Loops and strands that mix charged and nonpolar groups pose a chemical problem: a binder must cover the greasy parts while compensating every polar group it takes out of water. The target here is a LytTR family DNA-binding domain protein from Aquirufa antheringensis, and the binder is a nanobody, numbered sequentially rather than by an antibody scheme.

Target: MFVKDGFLFNRMSLRIKINDILWIKGLGNYSILILKNGRTYTSSRTLKVFELLLKEHGFIRPSKFSLVNLAYVIMPSKTPVSILQLKPTLEKIPVSRRRHAEIANLLLQYNS

Starting nanobody: EVQLVESGGGLVQAGGSLRLSCVASGIIIEDHRMAWYRQPPGNERDWVATIHEDQTAYADSVKGRFTVSRDNAKNTLYLQMNSLEPEDTATYYCWDIDNRIWGQGTLVTVSS

Computed backbone of the complex, before any changes:
């Protein structure tokens, strides 16, 4: 299932590079991978599984519903950080109130 | 049927400027996330700029030199390119993110 810097989806004959993943949306027991080119793929893995797998690849968890690639986050100019906006799509991803401080700190560390 | 037609490309000397146009039919561009991408010779398509409503975003390599805009009355997306450099040489594409429709592209060549 893992390959260097990517995910292999054997049943779909599909390899998804980590760098192509914009963000991942959680839907209960399933996840939707949303790529920077707008394509989407559904996985039977939960968002928590993806969070663990992508721990070393610059992904953050702004809520229980989303896992976001920091490489694509437009740096917010205001605090508290309640919404992350992503390039290239301008998608807006909410940050749960419990995670405002954690996400703000991660963004500062990522860009410092 | 949705069509995106780019124009305004050509040969320009370094330091010069060009304005690209993308005329859309079959959609109302005001309602869609619209983007410019470029493909340098022998390379993959790279994101340049995105506009949705009053929000814009730019790739770091073009920030401060390029401006994306639209004219809703003409249903036309623009890319104003200033201070052009040889590395800006590429085919420029208009992209409707929401419909996943590409234009045919317009070639920009920047000579030294």
């Amino acid at each position: 299932m893992f390959v260097k810097d990517g995910f292999l989806f054997n049943r779909m004959s599909l390899r998804i590079k980590i760098n192509d993943i914009l963000w991942i949306k959680g839907l209960g027991n399933y996840s939707i991978l949303i790529l920077k080119n707008g394509r989407t793929y559904t996985s039977s893995r939960t968002l928590k599984v993806f969070e663990l797998l992508l721990k070393e690849h610059g992904f953050i968890r702004p809520s229980k519903f989303s896992l976001v690639n920091l490489a694509y986050v437009i740096m917010p100019s205001k605090t508290p950080v309640s919404i992350l906006q992503l390039k290239p799509t301008l998608e807006k991803i909410p940050v749960s109130r419990r995670r405002h401080a954690e996400i703000a700190n991660l963004l500062l560390q990522y860009n410092s | 049927e949705v069509q995106l037609v780019e124009s305004g490309g050509g040969l320009v000397q370094a330091g010069g400027s060009l304005r690209l146009s993308c005329v859309a039919s079959g959609i109302i561009i005001e309602d869609h996330r619209m983007a410019w991408y470029r493909q340098p010779p022998g390379n993959e398509r790279d994101w340049v700029a995105t506009i949705h409503e009053d929000q814009t975003a730019y790739a770091d390599s073009v920030k401060g030199r390029f401006t994306v805009s639209r004219d809703n009355a003409k249903n036309t997306l623009y890319l104003q390119m200033n201070s052009l450099e040889p590395e800006d040489t590429a085919t420029y594409y208009c992209w409707d993110i929401d419909n996943r429709i590409w234009g045919q592209g317009t070639l920009v060549t920047v000579s030294s």

All structures and outcomes are computed, and no experiment supports them. Each candidate edits the incumbent, the best design so far.

## Tyrosine at 33

Problem: What does R33Y do in the binder's CDR1?

Solution: It ranks lower. Arg33 hydrogen-bonds to the backbone of target Thr89 and forms a salt bridge with target Glu91. Tyrosine lacks the charge for that bridge, and the candidate finds no reliable pose.

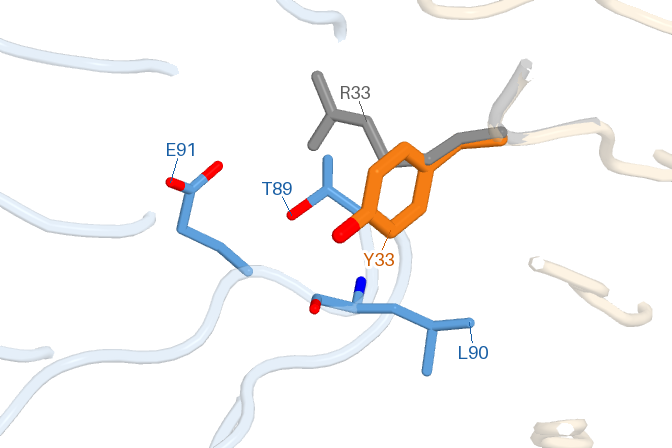
R33Y on the incumbent's pose near target Thr89 and Glu91, with the old side chain gray, the new one orange and the target blue. These views use one predicted model apiece and draw its polar contacts as dashes; a bond that most other predictions lack is treated as absent in the text.

## Methionine at 97

Problem: Does CDR3 benefit from I97M?

Solution: The edit is predicted to be harmful. Binder Ile97 rests against target Thr89, whereas the methionine version has no dependable placement. A flexible, unbranched chain may fit less snugly.

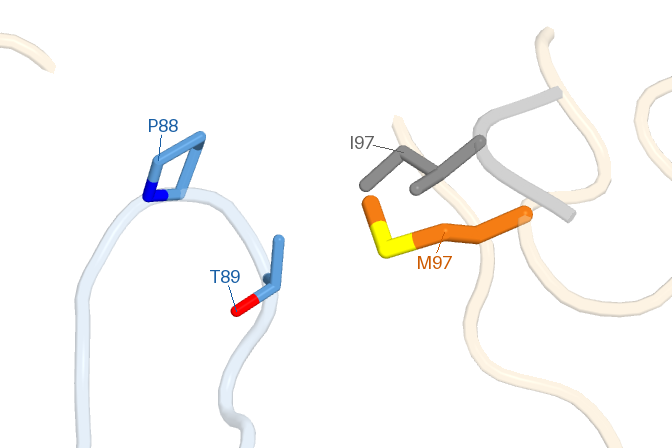
I97M beside target Pro88 and Thr89.

## Glutamate at 33

Problem: How does the charge reversal R33E fare?

Solution: It ranks lower, with its pose uncertain. An acid replaces the binder's partner for target Glu91, so attraction probably becomes repulsion.

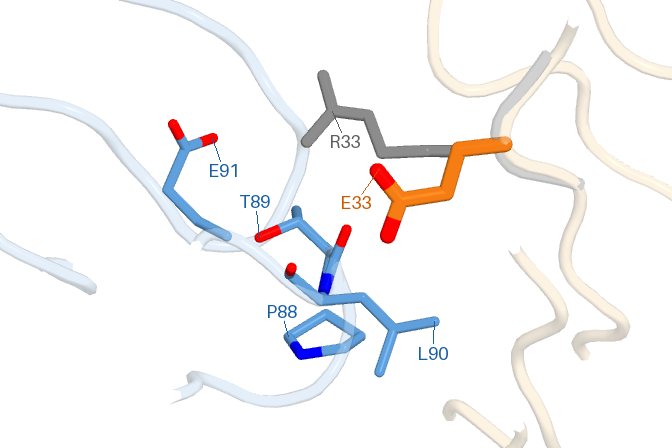
R33E on the incumbent's pose near target Thr89 and Glu91.

## Threonine at 33

Problem: What about a small polar residue, through R33T?

Solution: Harm is predicted, and no clear pose emerges. Threonine can donate a hydrogen bond but is probably too short to reach arginine's partners on the target.

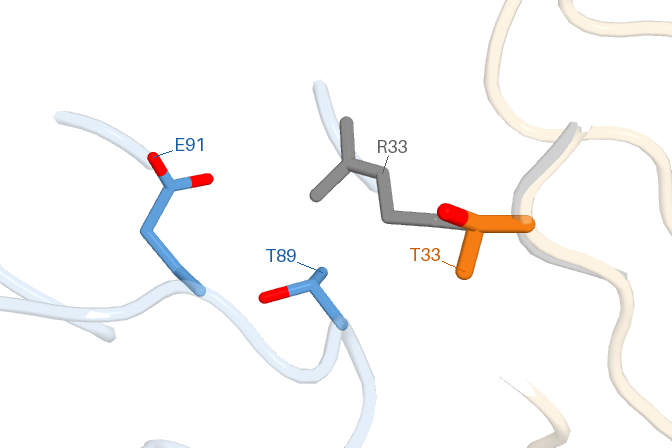
R33T on the incumbent's pose near target Thr89 and Glu91.

## Leucine at 97

Problem: What follows from swapping isomers with I97L?

Solution: The candidate ranks lower and cannot be placed reliably. Leucine is as greasy as isoleucine but branches farther from the backbone, suggesting that shape matters against target Thr89.

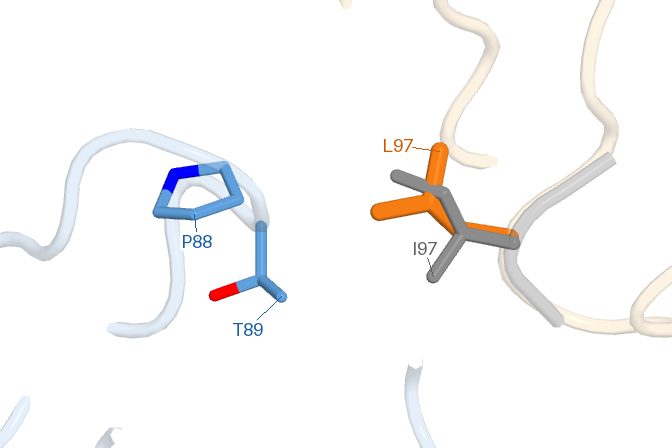
I97L beside target Pro88 and Thr89.

## Asparagine at 57

Problem: How does CDR2 respond to A57N?

Solution: The edit is predicted to be harmful. Binder Ala57 only grazes target Ile74 and Leu90, and asparagine leaves the pose in doubt. Its polar amide may suit these nonpolar neighbors poorly.

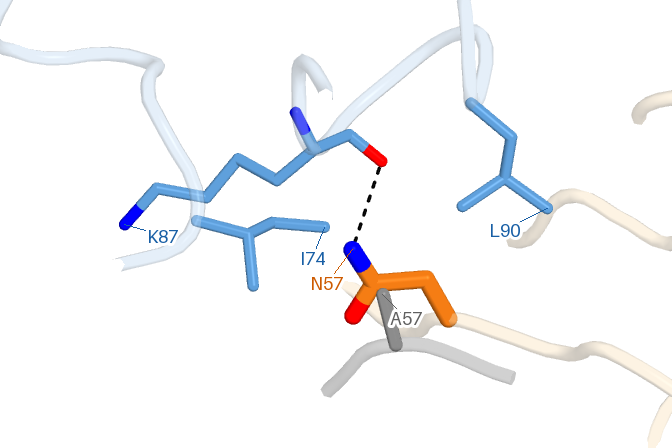
A57N near target Ile74, Lys87 and Leu90.

## Tyrosine at 50

Problem: What does T50Y bring to CDR2?

Solution: It ranks lower. Binder Thr50 hydrogen-bonds to the backbone of target Pro88 and lies against that residue and Leu90. Tyrosine gives no trustworthy pose, perhaps because its ring crowds this loop.

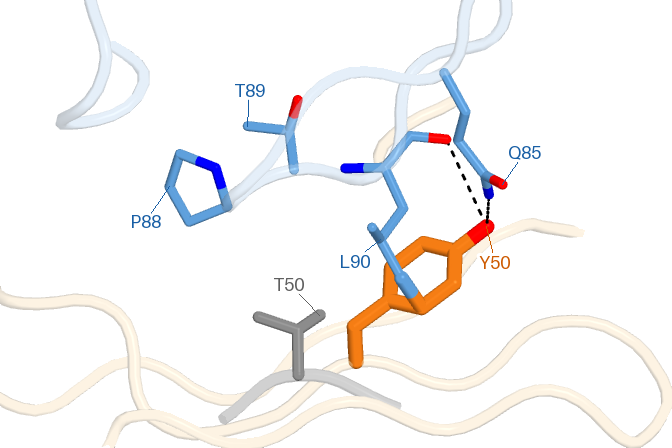
T50Y near target Pro88, Thr89 and Leu90.

## Glutamate at 55

Problem: What happens when Q55E turns a CDR2 amide into an acid?

Solution: The candidate ranks higher and becomes the incumbent. Glu55 keeps glutamine's hydrogen bond to target Gln85 and its packing on Leu90, and adds a salt bridge to Lys92, the likely source of the gain.

Elsewhere, binder Tyr37 and Ile97 now touch target Pro88, and binder Trp47 meets target Ile74. Arg33, however, loses its hydrogen bond and salt bridge.

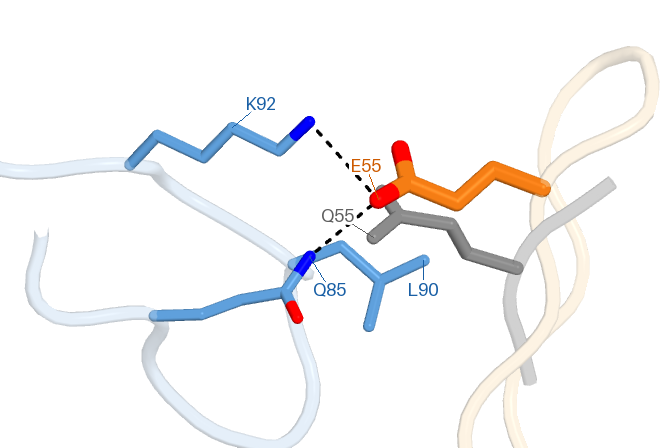
Q55E beside target Gln85, Leu90 and Lys92.

## Proline at 50

Problem: What is the effect of T50P?

Solution: It is predicted to be helpful and is carried forward. Thr50 offered a hydrogen bond to the target's Pro88 backbone and packing on Leu90. Proline gives up the bond but nestles against Pro88, Thr89 and Leu90, so compact nonpolar contact seems more valuable here.

The pose also shifts, which may contribute. Binder Arg33 recovers its bonds to target Thr89 and Glu91, and binder Tyr37 trades Pro88 for a hydrogen bond to the target's Lys36 backbone. Trp47 leaves target Ile74, and Glu55 leaves Leu90.

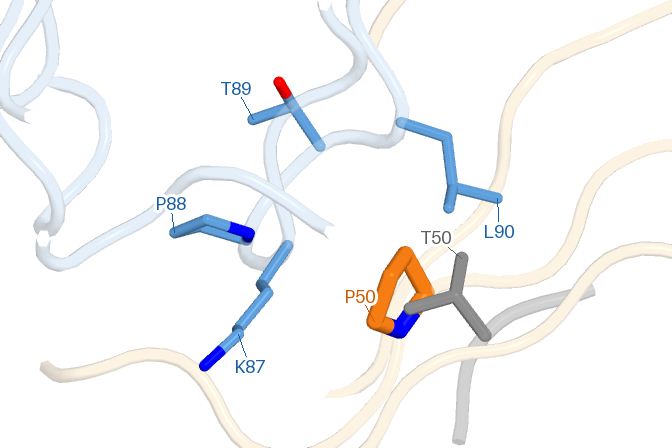
T50P beside target Pro88, Thr89 and Leu90.

## Tryptophan at 57

Problem: How does the much bulkier A57W compare?

Solution: It is predicted to be harmless but no improvement, so the incumbent stays. Binder Ala57 now lies against target Lys87. Tryptophan keeps that contact and reaches Ile74, but binder Glu55 loses its bridge to Lys92, plausibly cancelling the gain.

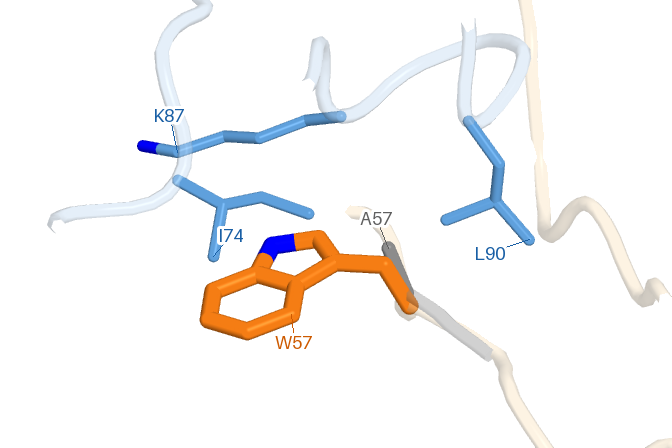
A57W near target Ile74, Lys87 and Leu90.

## Leucine at 97 in a new setting

Problem: How does I97L fare alongside Glu55 and Pro50?

Solution: It ranks far lower. Isoleucine still sits on target Thr89, and leucine again yields no settled pose. The preference for isoleucine's shape appears to hold in both settings.

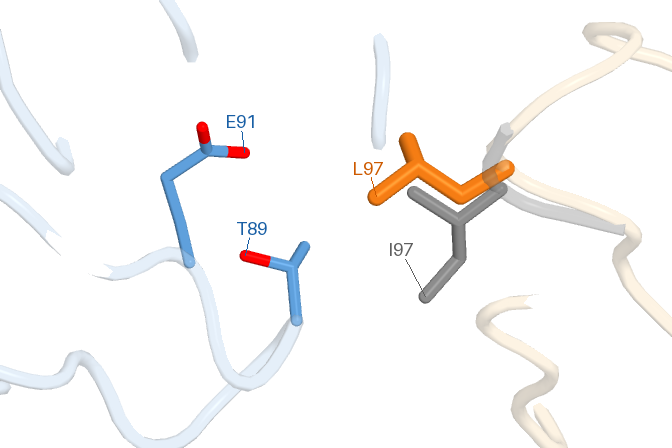
I97L on the incumbent's pose near target Thr89 and Glu91.

## Phenylalanine at 95

Problem: What does W95F do in CDR3?

Solution: This candidate ranks higher and takes over as incumbent. Trp95 packed against target Gly38 and Thr89, while phenylalanine merely brushes Gly38. Binder Tyr37 loses its hydrogen bond to Lys36, but it and binder Trp102 both settle onto Gly38. The smaller ring may let these framework aromatics approach the backbone that glycine leaves exposed.

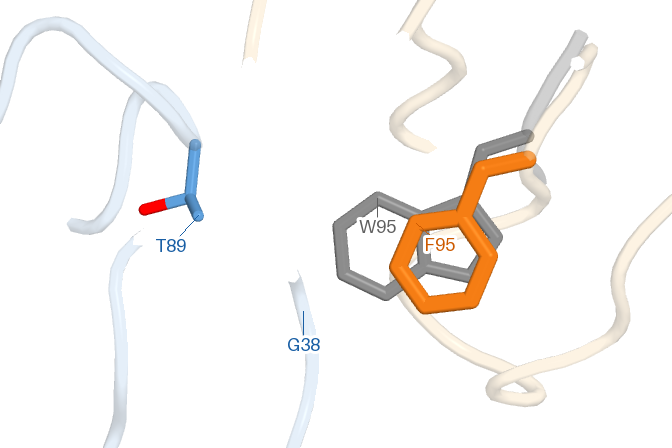
W95F beside target Gly38 and Thr89.

## Threonine at 55

Problem: Where does E55T place the design?

Solution: It ranks far lower. Threonine touches target Leu90 but forfeits the hydrogen bond to Gln85 and the salt bridge to Lys92, presumably being too short and uncharged. Binder Tyr37 and Trp102 also come away from Gly38.

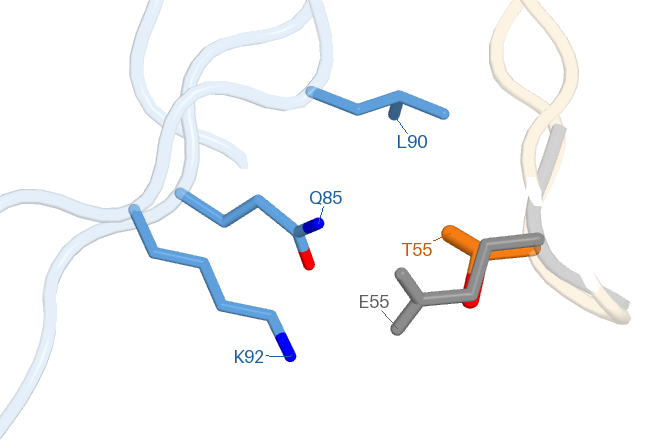
E55T near target Gln85, Leu90 and Lys92.

## Proline at 57

Problem: What comes of A57P?

Solution: It is predicted to be very harmful. Alanine's packing on target Lys87 gives way to an uncertain pose. Proline removes a backbone NH and restricts the chain, possibly distorting CDR2.

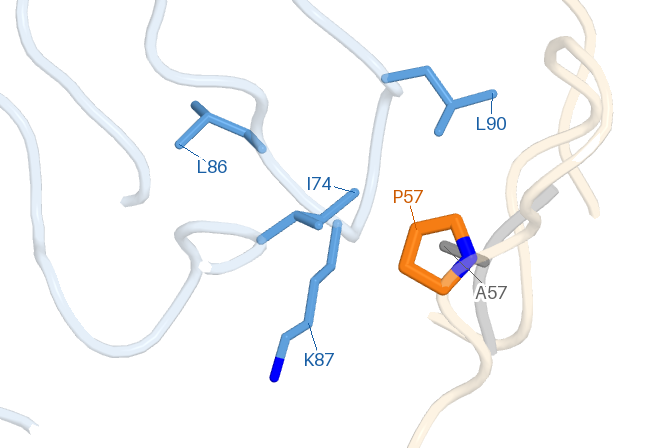
A57P on the incumbent's pose near target Ile74, Lys87 and Leu90.

## Aspartate at 57

Problem: How does an acid fare here, in A57D?

Solution: The candidate ranks far lower and has no reliable pose. Although alanine's neighbor, target Lys87, is positive, an acid may pay too much to shed water near Ile74 and Leu90, much as asparagine may have.

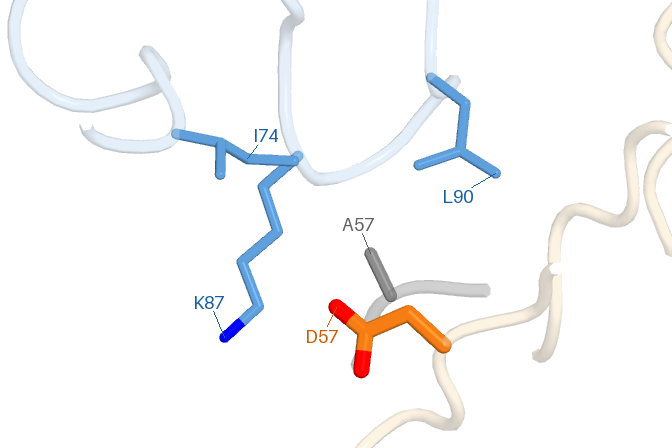
A57D near target Ile74, Lys87 and Leu90.

## Leucine at 95

Problem: What happens when F95L removes the ring?

Solution: Substantial harm is predicted. Phenylalanine's light touch on target Gly38 disappears, leucine makes no lasting target contact, and binder Tyr37 and Trp102 lose Gly38 too. Phenylalanine probably helps position these aromatics.

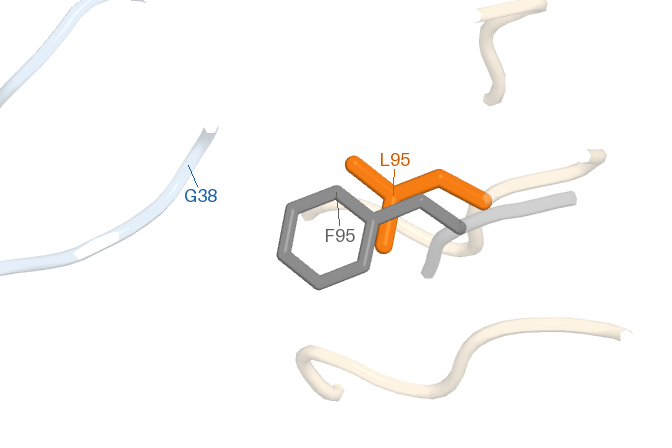
F95L near target Gly38.

## Isoleucine at 33

Problem: What does the nonpolar R33I do?

Solution: It ranks far lower, without a credible pose. Isoleucine can supply neither arginine's hydrogen bond to target Thr89 nor its salt bridge to Glu91.

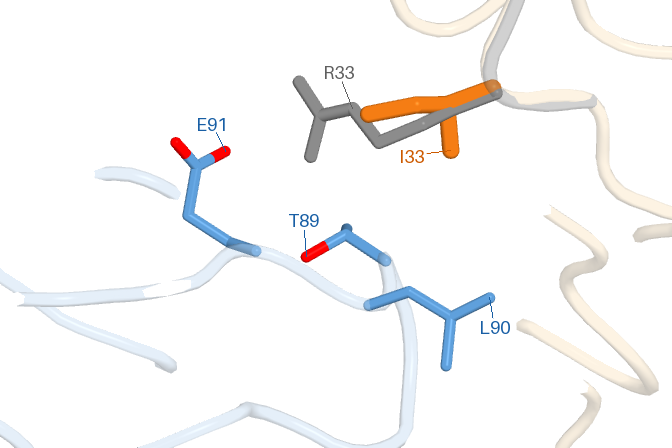
R33I on the incumbent's pose near target Thr89 and Glu91.

## Serine at 55

Problem: How does E55S compare?

Solution: The edit is predicted to be harmful. Serine only skims target Leu90 and loses glutamate's links to Gln85 and Lys92. As with threonine, a short hydroxyl side chain seems a poor substitute for a long acid.

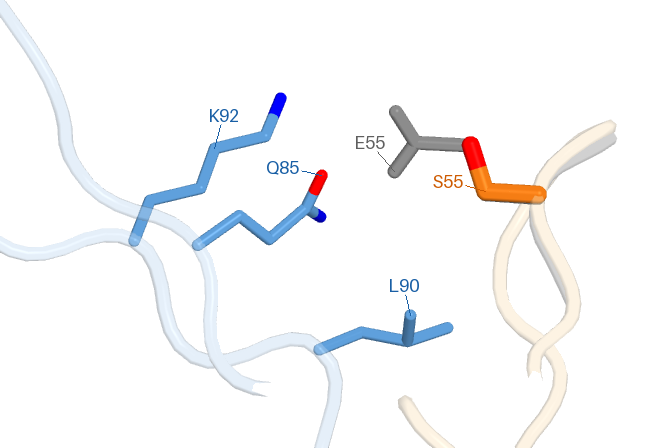
E55S near target Gln85, Leu90 and Lys92.

## What the target wants

The best design carries T50P/Q55E/W95F. It ranks far higher than the start, though its predicted interface is only moderately confident.

Final nanobody: EVQLVESGGGLVQAGGSLRLSCVASGIIIEDHRMAWYRQPPGNERDWVAPIHEDETAYADSVKGRFTVSRDNAKNTLYLQMNSLEPEDTATYYCFDIDNRIWGQGTLVTVSS

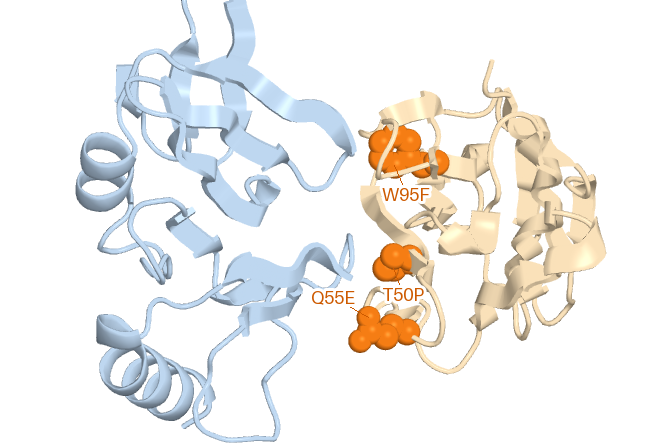
The whole complex, with the target pale blue, the binder pale orange and the side chains changed by T50P/Q55E/W95F as orange spheres.

The predictions favor close packing on the target's Lys87 to Leu90 loop, flanked by long, complementary charges. Binder Pro50 supplies a compact nonpolar surface, Ile97 a branched fit against Thr89, and Ala57 a small contact with Lys87, where tryptophan is tolerated without gain. Binder Arg33 reaches Glu91 and the Thr89 backbone, while Glu55 reaches Gln85 and Lys92.

Near target Gly38, they favor phenylalanine at binder position 95, with Tyr37 and Trp102 making the closer contacts. Other binder residues contribute but were never varied: Trp47 lies on Lys87 and Pro88, Asp46 pairs with Lys36, and Arg100 hydrogen-bonds to the Gly38 backbone.

The predictions argue against replacing Arg33, against tyrosine at 50 and short hydroxyl side chains at 55, and against asparagine, aspartate or proline at 57. They also disfavor leucine at 95 and leucine or methionine at 97, so nonpolar character alone appears insufficient without the matching shape.